# Shaping an antibody interface against an AMP-binding enzyme domain

The target is a bacterial AMP-binding enzyme C-terminal domain-containing protein.

Target sequence: MSALEIEGTLLTHEAVAECAVIGVKDETWGESVMAFIGLKGGATLEYSDLKSWCDGKMSSYKIPKAIKIVDALPRNAMGKVTKPELKKLL

Starting antibody Fv, numbered sequentially along its heavy (H:) and light (L:) chains: VH: EVQLVESGGGLVQPGGSLRLSCAASGFTKIVLEENWVRQAPGKGLEWVSWILVKSDKIYYADSVKGRFTISRDNAKNSLSLQMNSLRDEDTAVYYCARYYRESSGKVDMVWGQGTTVTVSS VL: DIQMTQSPSSVSASVGDRVTITCRASQGILFGLAWYQQKPGKAPKFLIYAIDNLASGVPSRFSGSGSGTDFTLTISSLQPEDFATYYCLQKDDSSQTFGGGTKVEIK

Structure prediction before any mutation:
Amino acid sequence: MSALEIEGTLLTHEAVAECAVIGVKDETWGESVMAFIGLKGGATLEYSDLKSWCDGKMSSYKIPKAIKIVDALPRNAMGKVTKPELKKLL
Amino acid sequence: EVQLVESGGGLVQPGGSLRLSCAASGFTKIVLEENWVRQAPGKGLEWVSWILVKSDKIYYADSVKGRFTISRDNAKNSLSLQMNSLRDEDTAVYYCARYYRESSGKVDMVWGQGTTVTVSS
Amino acid sequence: DIQMTQSPSSVSASVGDRVTITCRASQGILFGLAWYQQKPGKAPKFLIYAIDNLASGVPSRFSGSGSGTDFTLTISSLQPEDFATYYCLQKDDSSQTFGGGTKVEIK
């Protein structure tokens, strides 16, 4: 499952206004998914809620292992999320 | 260029209160997260509190929960930390720090110079 | 909270030496492990993010490594300007906790 598929699924969550996923090295999984999520106005989202919501919508290996809530995703002048810049928040 | 300046530190007795402020001069970037970090004399760093400006998500370290309140004045683009029921162990230099982004999508972090709080009887 | 144990607490070394600083986490860290440099009287300086990525302007003699619970900051050839205290920071959860620091002294 590609990052675009995971992001597309997460965007269907009622609290999610925008998201980006990155893969990071993981000794147990080889690569784990982390999601950066911009919330819709007034929404809240905790990791446990997202993890439960993802059950049945994607395989367990694709479910993000962690999330970070952000006010805005970093984007270049063309509007594309600058994923290397997201890592600076870690 | 981004500059952060903390103010409001001083000498206070145990049980007293102080309000710290963090102001940015010339800041036009989009703020992603604002933070307070402290360092007691001769000790290490402690991440005290942070706030996501847009989503109102707030964190406090257990050592300050119920006593400290982080807040923003959006009109002034300033960060505050209200500190009540101060204890000797709250003595520290307090730094503010911001994650921000530029129009290019670049993300960076900036720190202030710190303001000193001394809680002593 | 994830507790960070940093070692050694201090090290005395000569210019040109290889210096290794270790952090051990009480629980596994997946993504968020940073390193900060702090000189006396100054605010901390962002050094490494996401385990092994150099922050802007950081010399290539600095490197980060590790996974799980064990993480390392390495200075491959110590320079006089590297006299400072170094802190690891876990950012995997909201509590964001620092290690106790390692003071690097130049002989």

Every structure and every effect on binding described here is computed, not measured.

## CDR-L1 and the heavy-chain periphery

Round 1 makes L:Phe31Lys, and the variant is expected to be a far weaker binder than the starting design, which remains the incumbent. The phenylalanine rests against target residues Val24, Ser32, Met34, Ala66 and Leu90 (target residues carry no prefix). The variant cannot be placed reliably, but this largely nonpolar patch probably offers little compensation for stripping water from a charged amine.

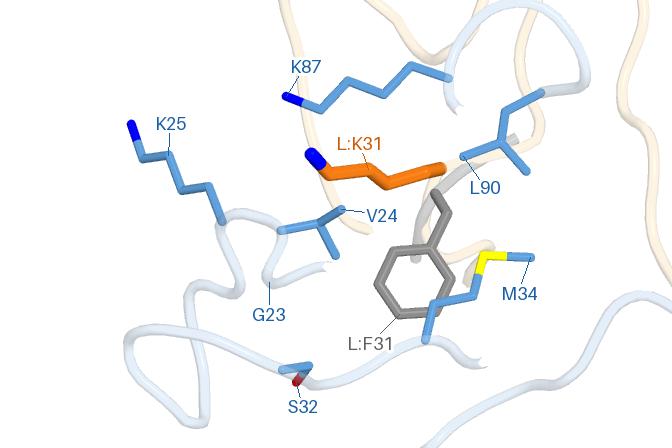
L:Phe31Lys laid onto the incumbent's pose near Val24, Met34 and Leu90, with the old side chain gray, the new one orange and target residues blue. The close-ups each come from a single predicted structure, whose polar contacts are dashed; the description keeps to bonds found in a majority of the models.

In round 2, H:Lys57Ser is predicted to be deleterious and is dropped. This CDR-H2 lysine forms a salt bridge with Glu46 and lies against Ile69. Serine is uncharged and probably too short for either role, although the variant has no dependable model.

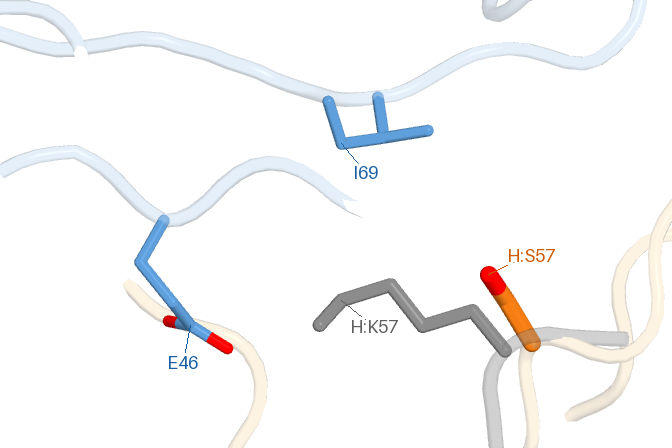
H:Lys57Ser beside Glu46 and Ile69.

Round 3 pairs H:Lys29Gly with H:Met109Leu, which together are predicted to be beneficial and enter the incumbent. Neither position, in CDR-H1 and CDR-H3 respectively, touches the target consistently before or after mutation, so contacts do not explain the gain.

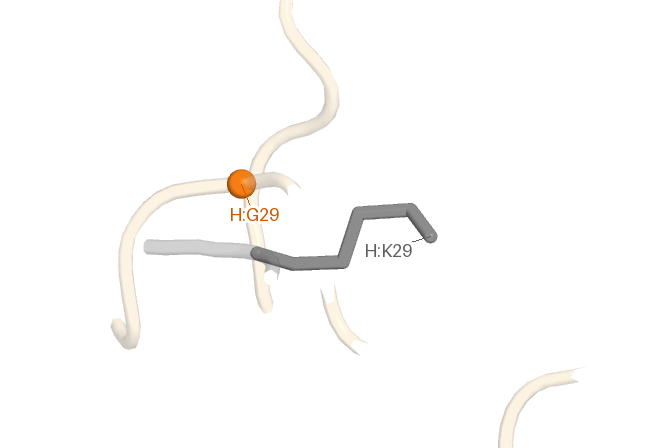
H:Lys29Gly, with no target residue near enough to draw.

## Around CDR-H2 and CDR-H3

H:Lys54Ala and H:Gly105Ala, in round 4, are expected to give a much weaker binder, and neither is kept. H:Lys54 leans on Asp71 and hydrogen-bonds to it through its own backbone, while the H:Gly105 backbone bonds to Thr82 and the main chain of Arg75. The variant's placement is uncertain. Lost lysine packing could be responsible, as could a methyl group restricting a flexible glycine site.

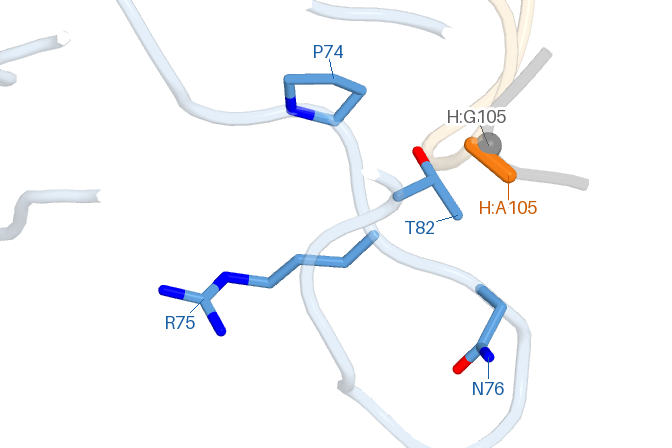
H:Gly105Ala near Pro74, Arg75, Asn76 and Thr82.

Round 5 combines H:Ser55Asp and H:Gly105Gln; the pair is predicted to be strongly deleterious, so the incumbent stands. H:Ser55 hydrogen-bonds to Asp71 through both backbone and side chain. No reliable complex emerges, but aspartate would replace a hydroxyl donor with a repelling negative charge, and glutamine may crowd CDR-H3.

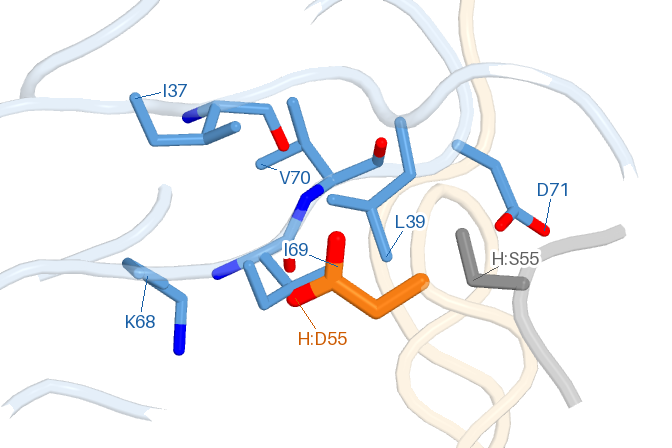
H:Ser55Asp laid onto the incumbent's pose near Lys68, Ile69, Val70 and Asp71.

With H:Val107Gln and L:Ala50Glu, the round 6 variant is expected to be a far weaker binder and is discarded. H:Val107 sits against Pro74, Glu85 and Lys88 in the starting model. L:Ala50 touches Leu90, and their backbones share a hydrogen bond. Larger, polar side chains may fit these close approaches poorly, though their arrangement is unresolved.

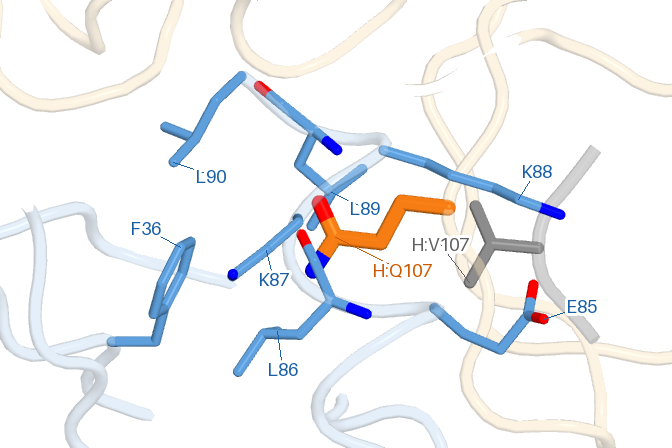
H:Val107Gln laid onto the incumbent's pose near Phe36 and the stretch from Glu85 to Leu90.

Round 7 tests H:Arg101Val, which is predicted to be beneficial and is carried forward. The arginine contacts Pro74 and hydrogen-bonds to the Leu73 backbone, whereas valine has no steady partner. The antibody shifts, separating H:Leu32 from Ala72, H:Lys57 from Ile69 and H:Gly105 from Arg75. In exchange, H:Tyr99 and H:Gly105 gain hydrogen bonds to Lys88, and the tyrosine reaches Leu90. The benefit appears indirect, with CDR-H3 settling against the target's C-terminal end.

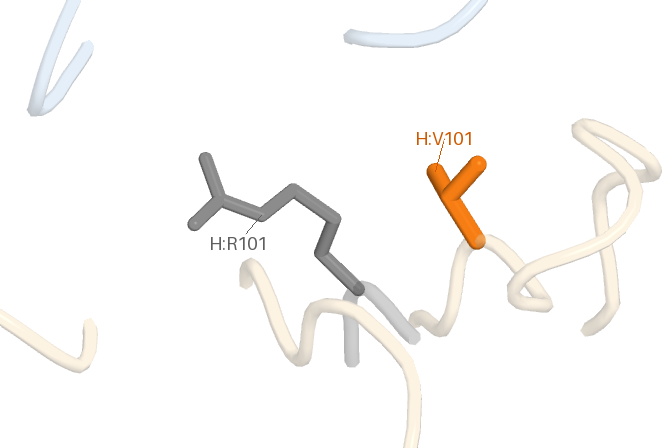
H:Arg101Val, with the old binder laid onto the new pose and no target residue within drawing range.

A much weaker binder is expected from H:Lys54Thr in round 8, so lysine stays. Its packing and backbone hydrogen bond both involve Asp71. The variant yields no trustworthy pose, but threonine, like alanine earlier, lacks the long, positive side chain that plausibly suits this acidic neighbor.

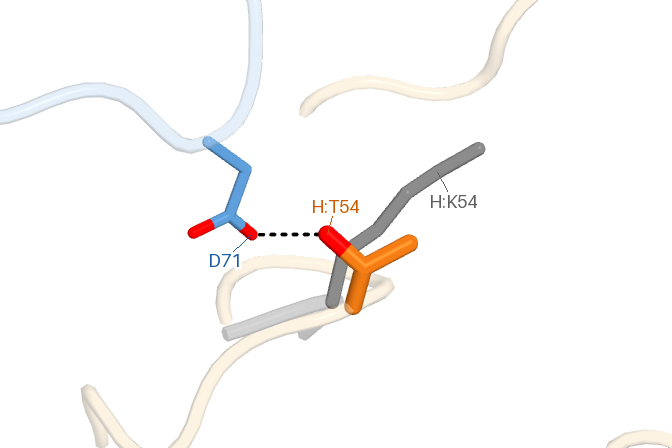
H:Lys54Thr beside Asp71.

Round 9 introduces H:Ser55Gly and H:Gly105Val, which are predicted to be highly deleterious and are not retained. Glycine at H:55 gives up the hydrogen bonds to Asp71. Valine at H:105 trades the backbone bond to Lys88 for one to Thr82 and presses against Arg75, Asn76 and Thr82. The pose moves, adding contacts with Ala72 and Pro74 but costing H:Tyr99 its hold on Lys88 and Leu90. New contacts evidently need not repay those they displace.

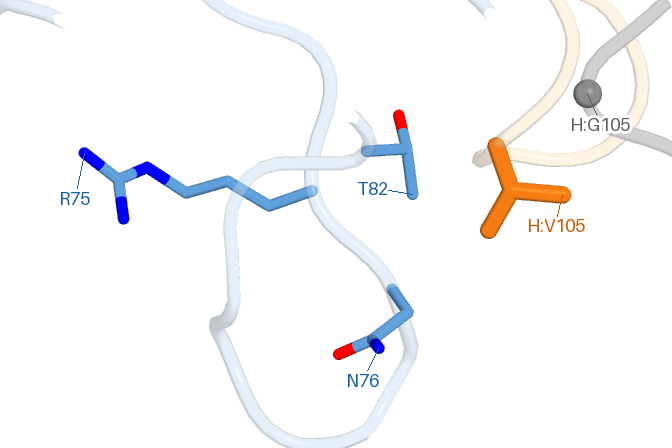
H:Gly105Val near Arg75, Asn76 and Thr82, with the old binder laid onto the new pose.

## The light-chain face

In round 10, H:Gly105Gln accompanies L:Leu30Asn, and the result is expected to be a far weaker binder, leaving the incumbent unchanged. H:Gly105 bonds to Lys88, while L:Leu30 covers the strand residues Ser32, Val33 and Met34. A polar amide may cover them less well, but the variant cannot be positioned with confidence, and the glutamine could equally be at fault.

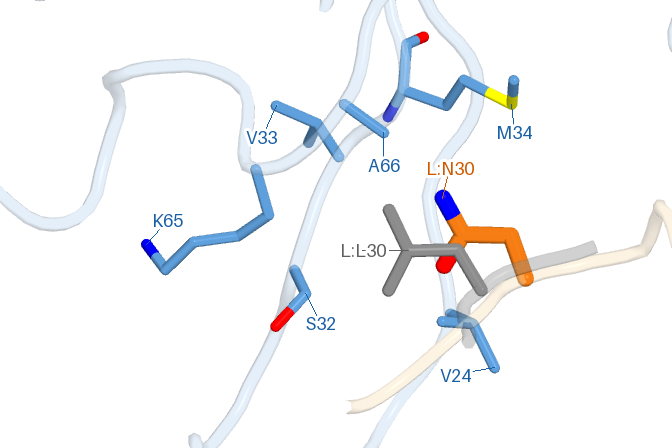
L:Leu30Asn laid onto the incumbent's pose near Ser32, Val33 and Met34.

Round 11 brings H:Asp56Gly and L:Phe31Leu, a combination predicted to be beneficial; both join the incumbent. Neither residue at H:56 makes a lasting target contact. Leucine at L:31 keeps the ring's nonpolar partners Ile22, Val24, Met34 and Leu90 while releasing Gly23, Lys83 and Lys87. Nearby, L:Leu30 exchanges Val33 for Lys65 and Ala66. Leucine may fit the patch more neatly, or glycine may relax CDR-H2; the two effects are not separated.

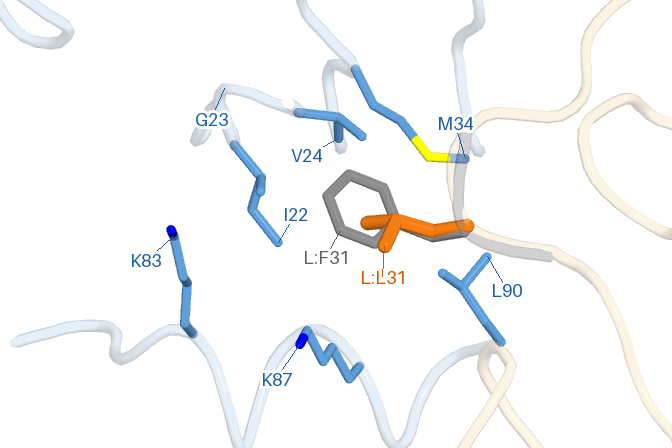
L:Phe31Leu among Ile22, Val24, Met34 and Leu90.

L:Tyr49Val and L:Asp92Phe, in round 12, are expected to make a weaker binder and are set aside. The framework tyrosine spans Lys87 and Lys88 on a target helix, whereas valine reaches only Lys88. Phenylalanine at L:92 settles on Ala66, which aspartate only grazes. The antibody shifts, gaining contacts at Ala72 and Pro74 but losing the H:Glu33 salt bridge to Lys68 and the H:Tyr99 bond to Lys88. These losses plausibly outweigh the added packing.

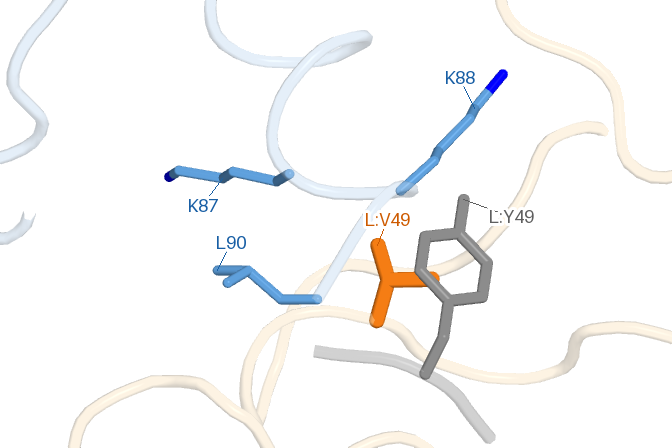
L:Tyr49Val beside Lys87, Lys88 and Leu90.

## The Ile69 strand and the Leu90 patch

Round 13 couples H:Leu52Tyr with the reversion L:Leu31Phe. The pair is predicted to be strongly deleterious and is rejected. H:Leu52 lies along Ile69, Val70 and Asp71, and L:Leu31 occupies the nonpolar patch. Since earlier incumbents accommodate phenylalanine, crowding by tyrosine is a reasonable suspicion, but there is neither a reliable pose nor a single mutant to confirm it.

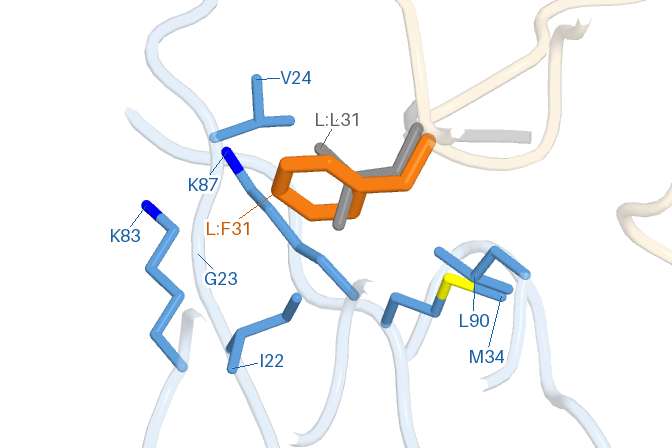
L:Leu31Phe among Ile22, Val24, Met34 and Leu90.

The round 14 variant, carrying H:Leu52Ile and L:Gly32Thr, is expected to be a much weaker binder and is not adopted. Isoleucine merely brushes Asp71, while threonine makes fuller contact with Leu90 than glycine does. Hydrogen bonds from H:Val53 and the H:Ser55 side chain to Asp71 disappear, as does H:Tyr99 packing against Leu89. Branching close to the backbone at either site may displace neighboring residues.

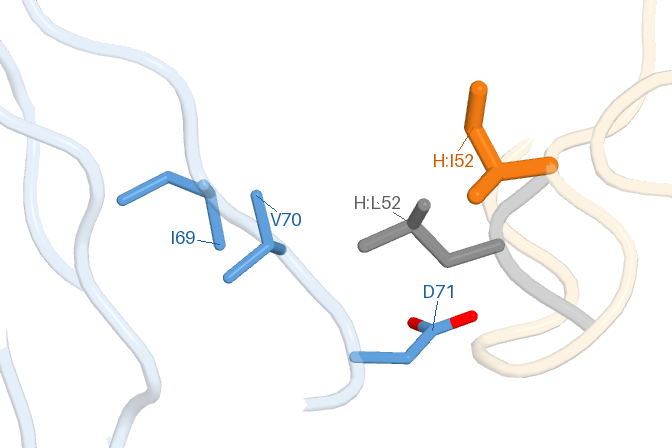
H:Leu52Ile beside Ile69, Val70 and Asp71.

For round 15, H:Leu52Lys and L:Gly32Asp are together predicted to be severely deleterious, and the incumbent holds. Lysine abandons the leucine's packing and brings positive charge close to Lys68, while aspartate loses glycine's slight contact with Leu90. Lys68 switches its salt bridge from H:Glu33 to L:Asp93, H:Val53 loses Asp71, and H:Leu32 leaves Leu89. Charge repulsion may contribute to this rearrangement.

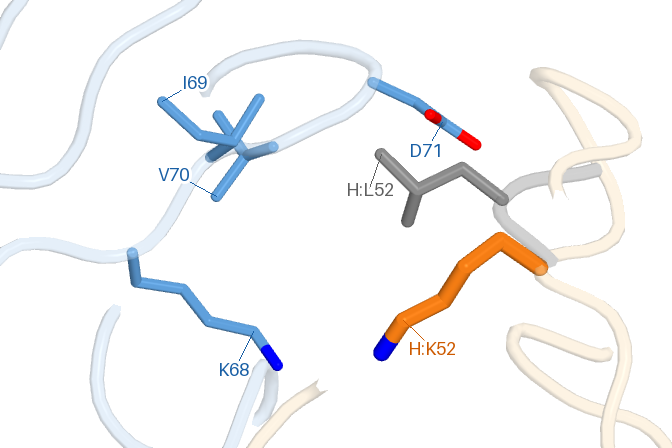
H:Leu52Lys near Lys68, Ile69, Val70 and Asp71.

## The interface as a whole

The best design is the round 11 variant, carrying H:Lys29Gly, H:Asp56Gly, H:Arg101Val, H:Met109Leu and L:Phe31Leu. It is expected to be a far stronger binder than the start, and its interface is modelled with moderate confidence.

Its sequence: VH: EVQLVESGGGLVQPGGSLRLSCAASGFTGIVLEENWVRQAPGKGLEWVSWILVKSGKIYYADSVKGRFTISRDNAKNSLSLQMNSLRDEDTAVYYCARYYVESSGKVDLVWGQGTTVTVSS VL: DIQMTQSPSSVSASVGDRVTITCRASQGILLGLAWYQQKPGKAPKFLIYAIDNLASGVPSRFSGSGSGTDFTLTISSLQPEDFATYYCLQKDDSSQTFGGGTKVEIK

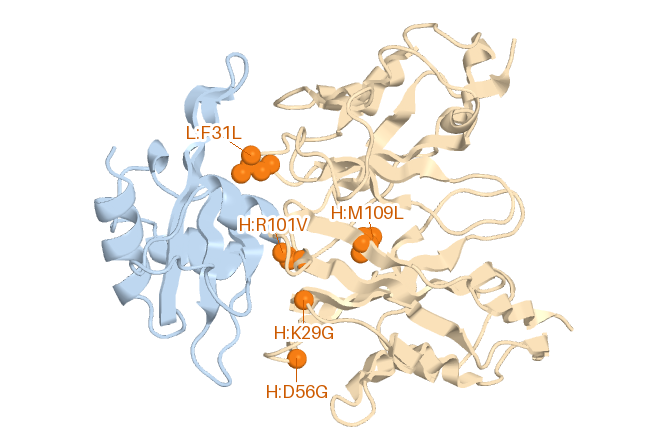
The whole final complex, with the target pale blue, the binder pale orange and side chains that differ from the start as orange spheres.

On the light chain, the predictions favor nonpolar side chains over the patch around Val24, Met34 and Leu90, with leucine at L:30 and L:31. They also favor small residues at L:32 and L:50 beside Leu90, and tyrosine at L:49 across Lys87 and Lys88.

On the heavy chain, they favor leucine at H:52 along Ile69 to Asp71, with the backbone of H:53 to H:55 and the H:Ser55 hydroxyl bonding to Asp71. Lysine is preferred at H:54 and H:57. Glycine at H:105 and valine at H:107 suit the approach to Lys88, and valine is preferred over arginine at H:101. H:Glu33 pairs with Lys68 and H:Tyr99 engages Lys88 to Leu90, though neither is varied.

The predictions argue against charge in the nonpolar patch and against shortening the CDR-H2 lysines. Less firmly, because the evidence comes from paired mutations, they disfavor an acid facing Asp71, a side chain at H:105, and aromatic, beta-branched or charged replacements for H:Leu52.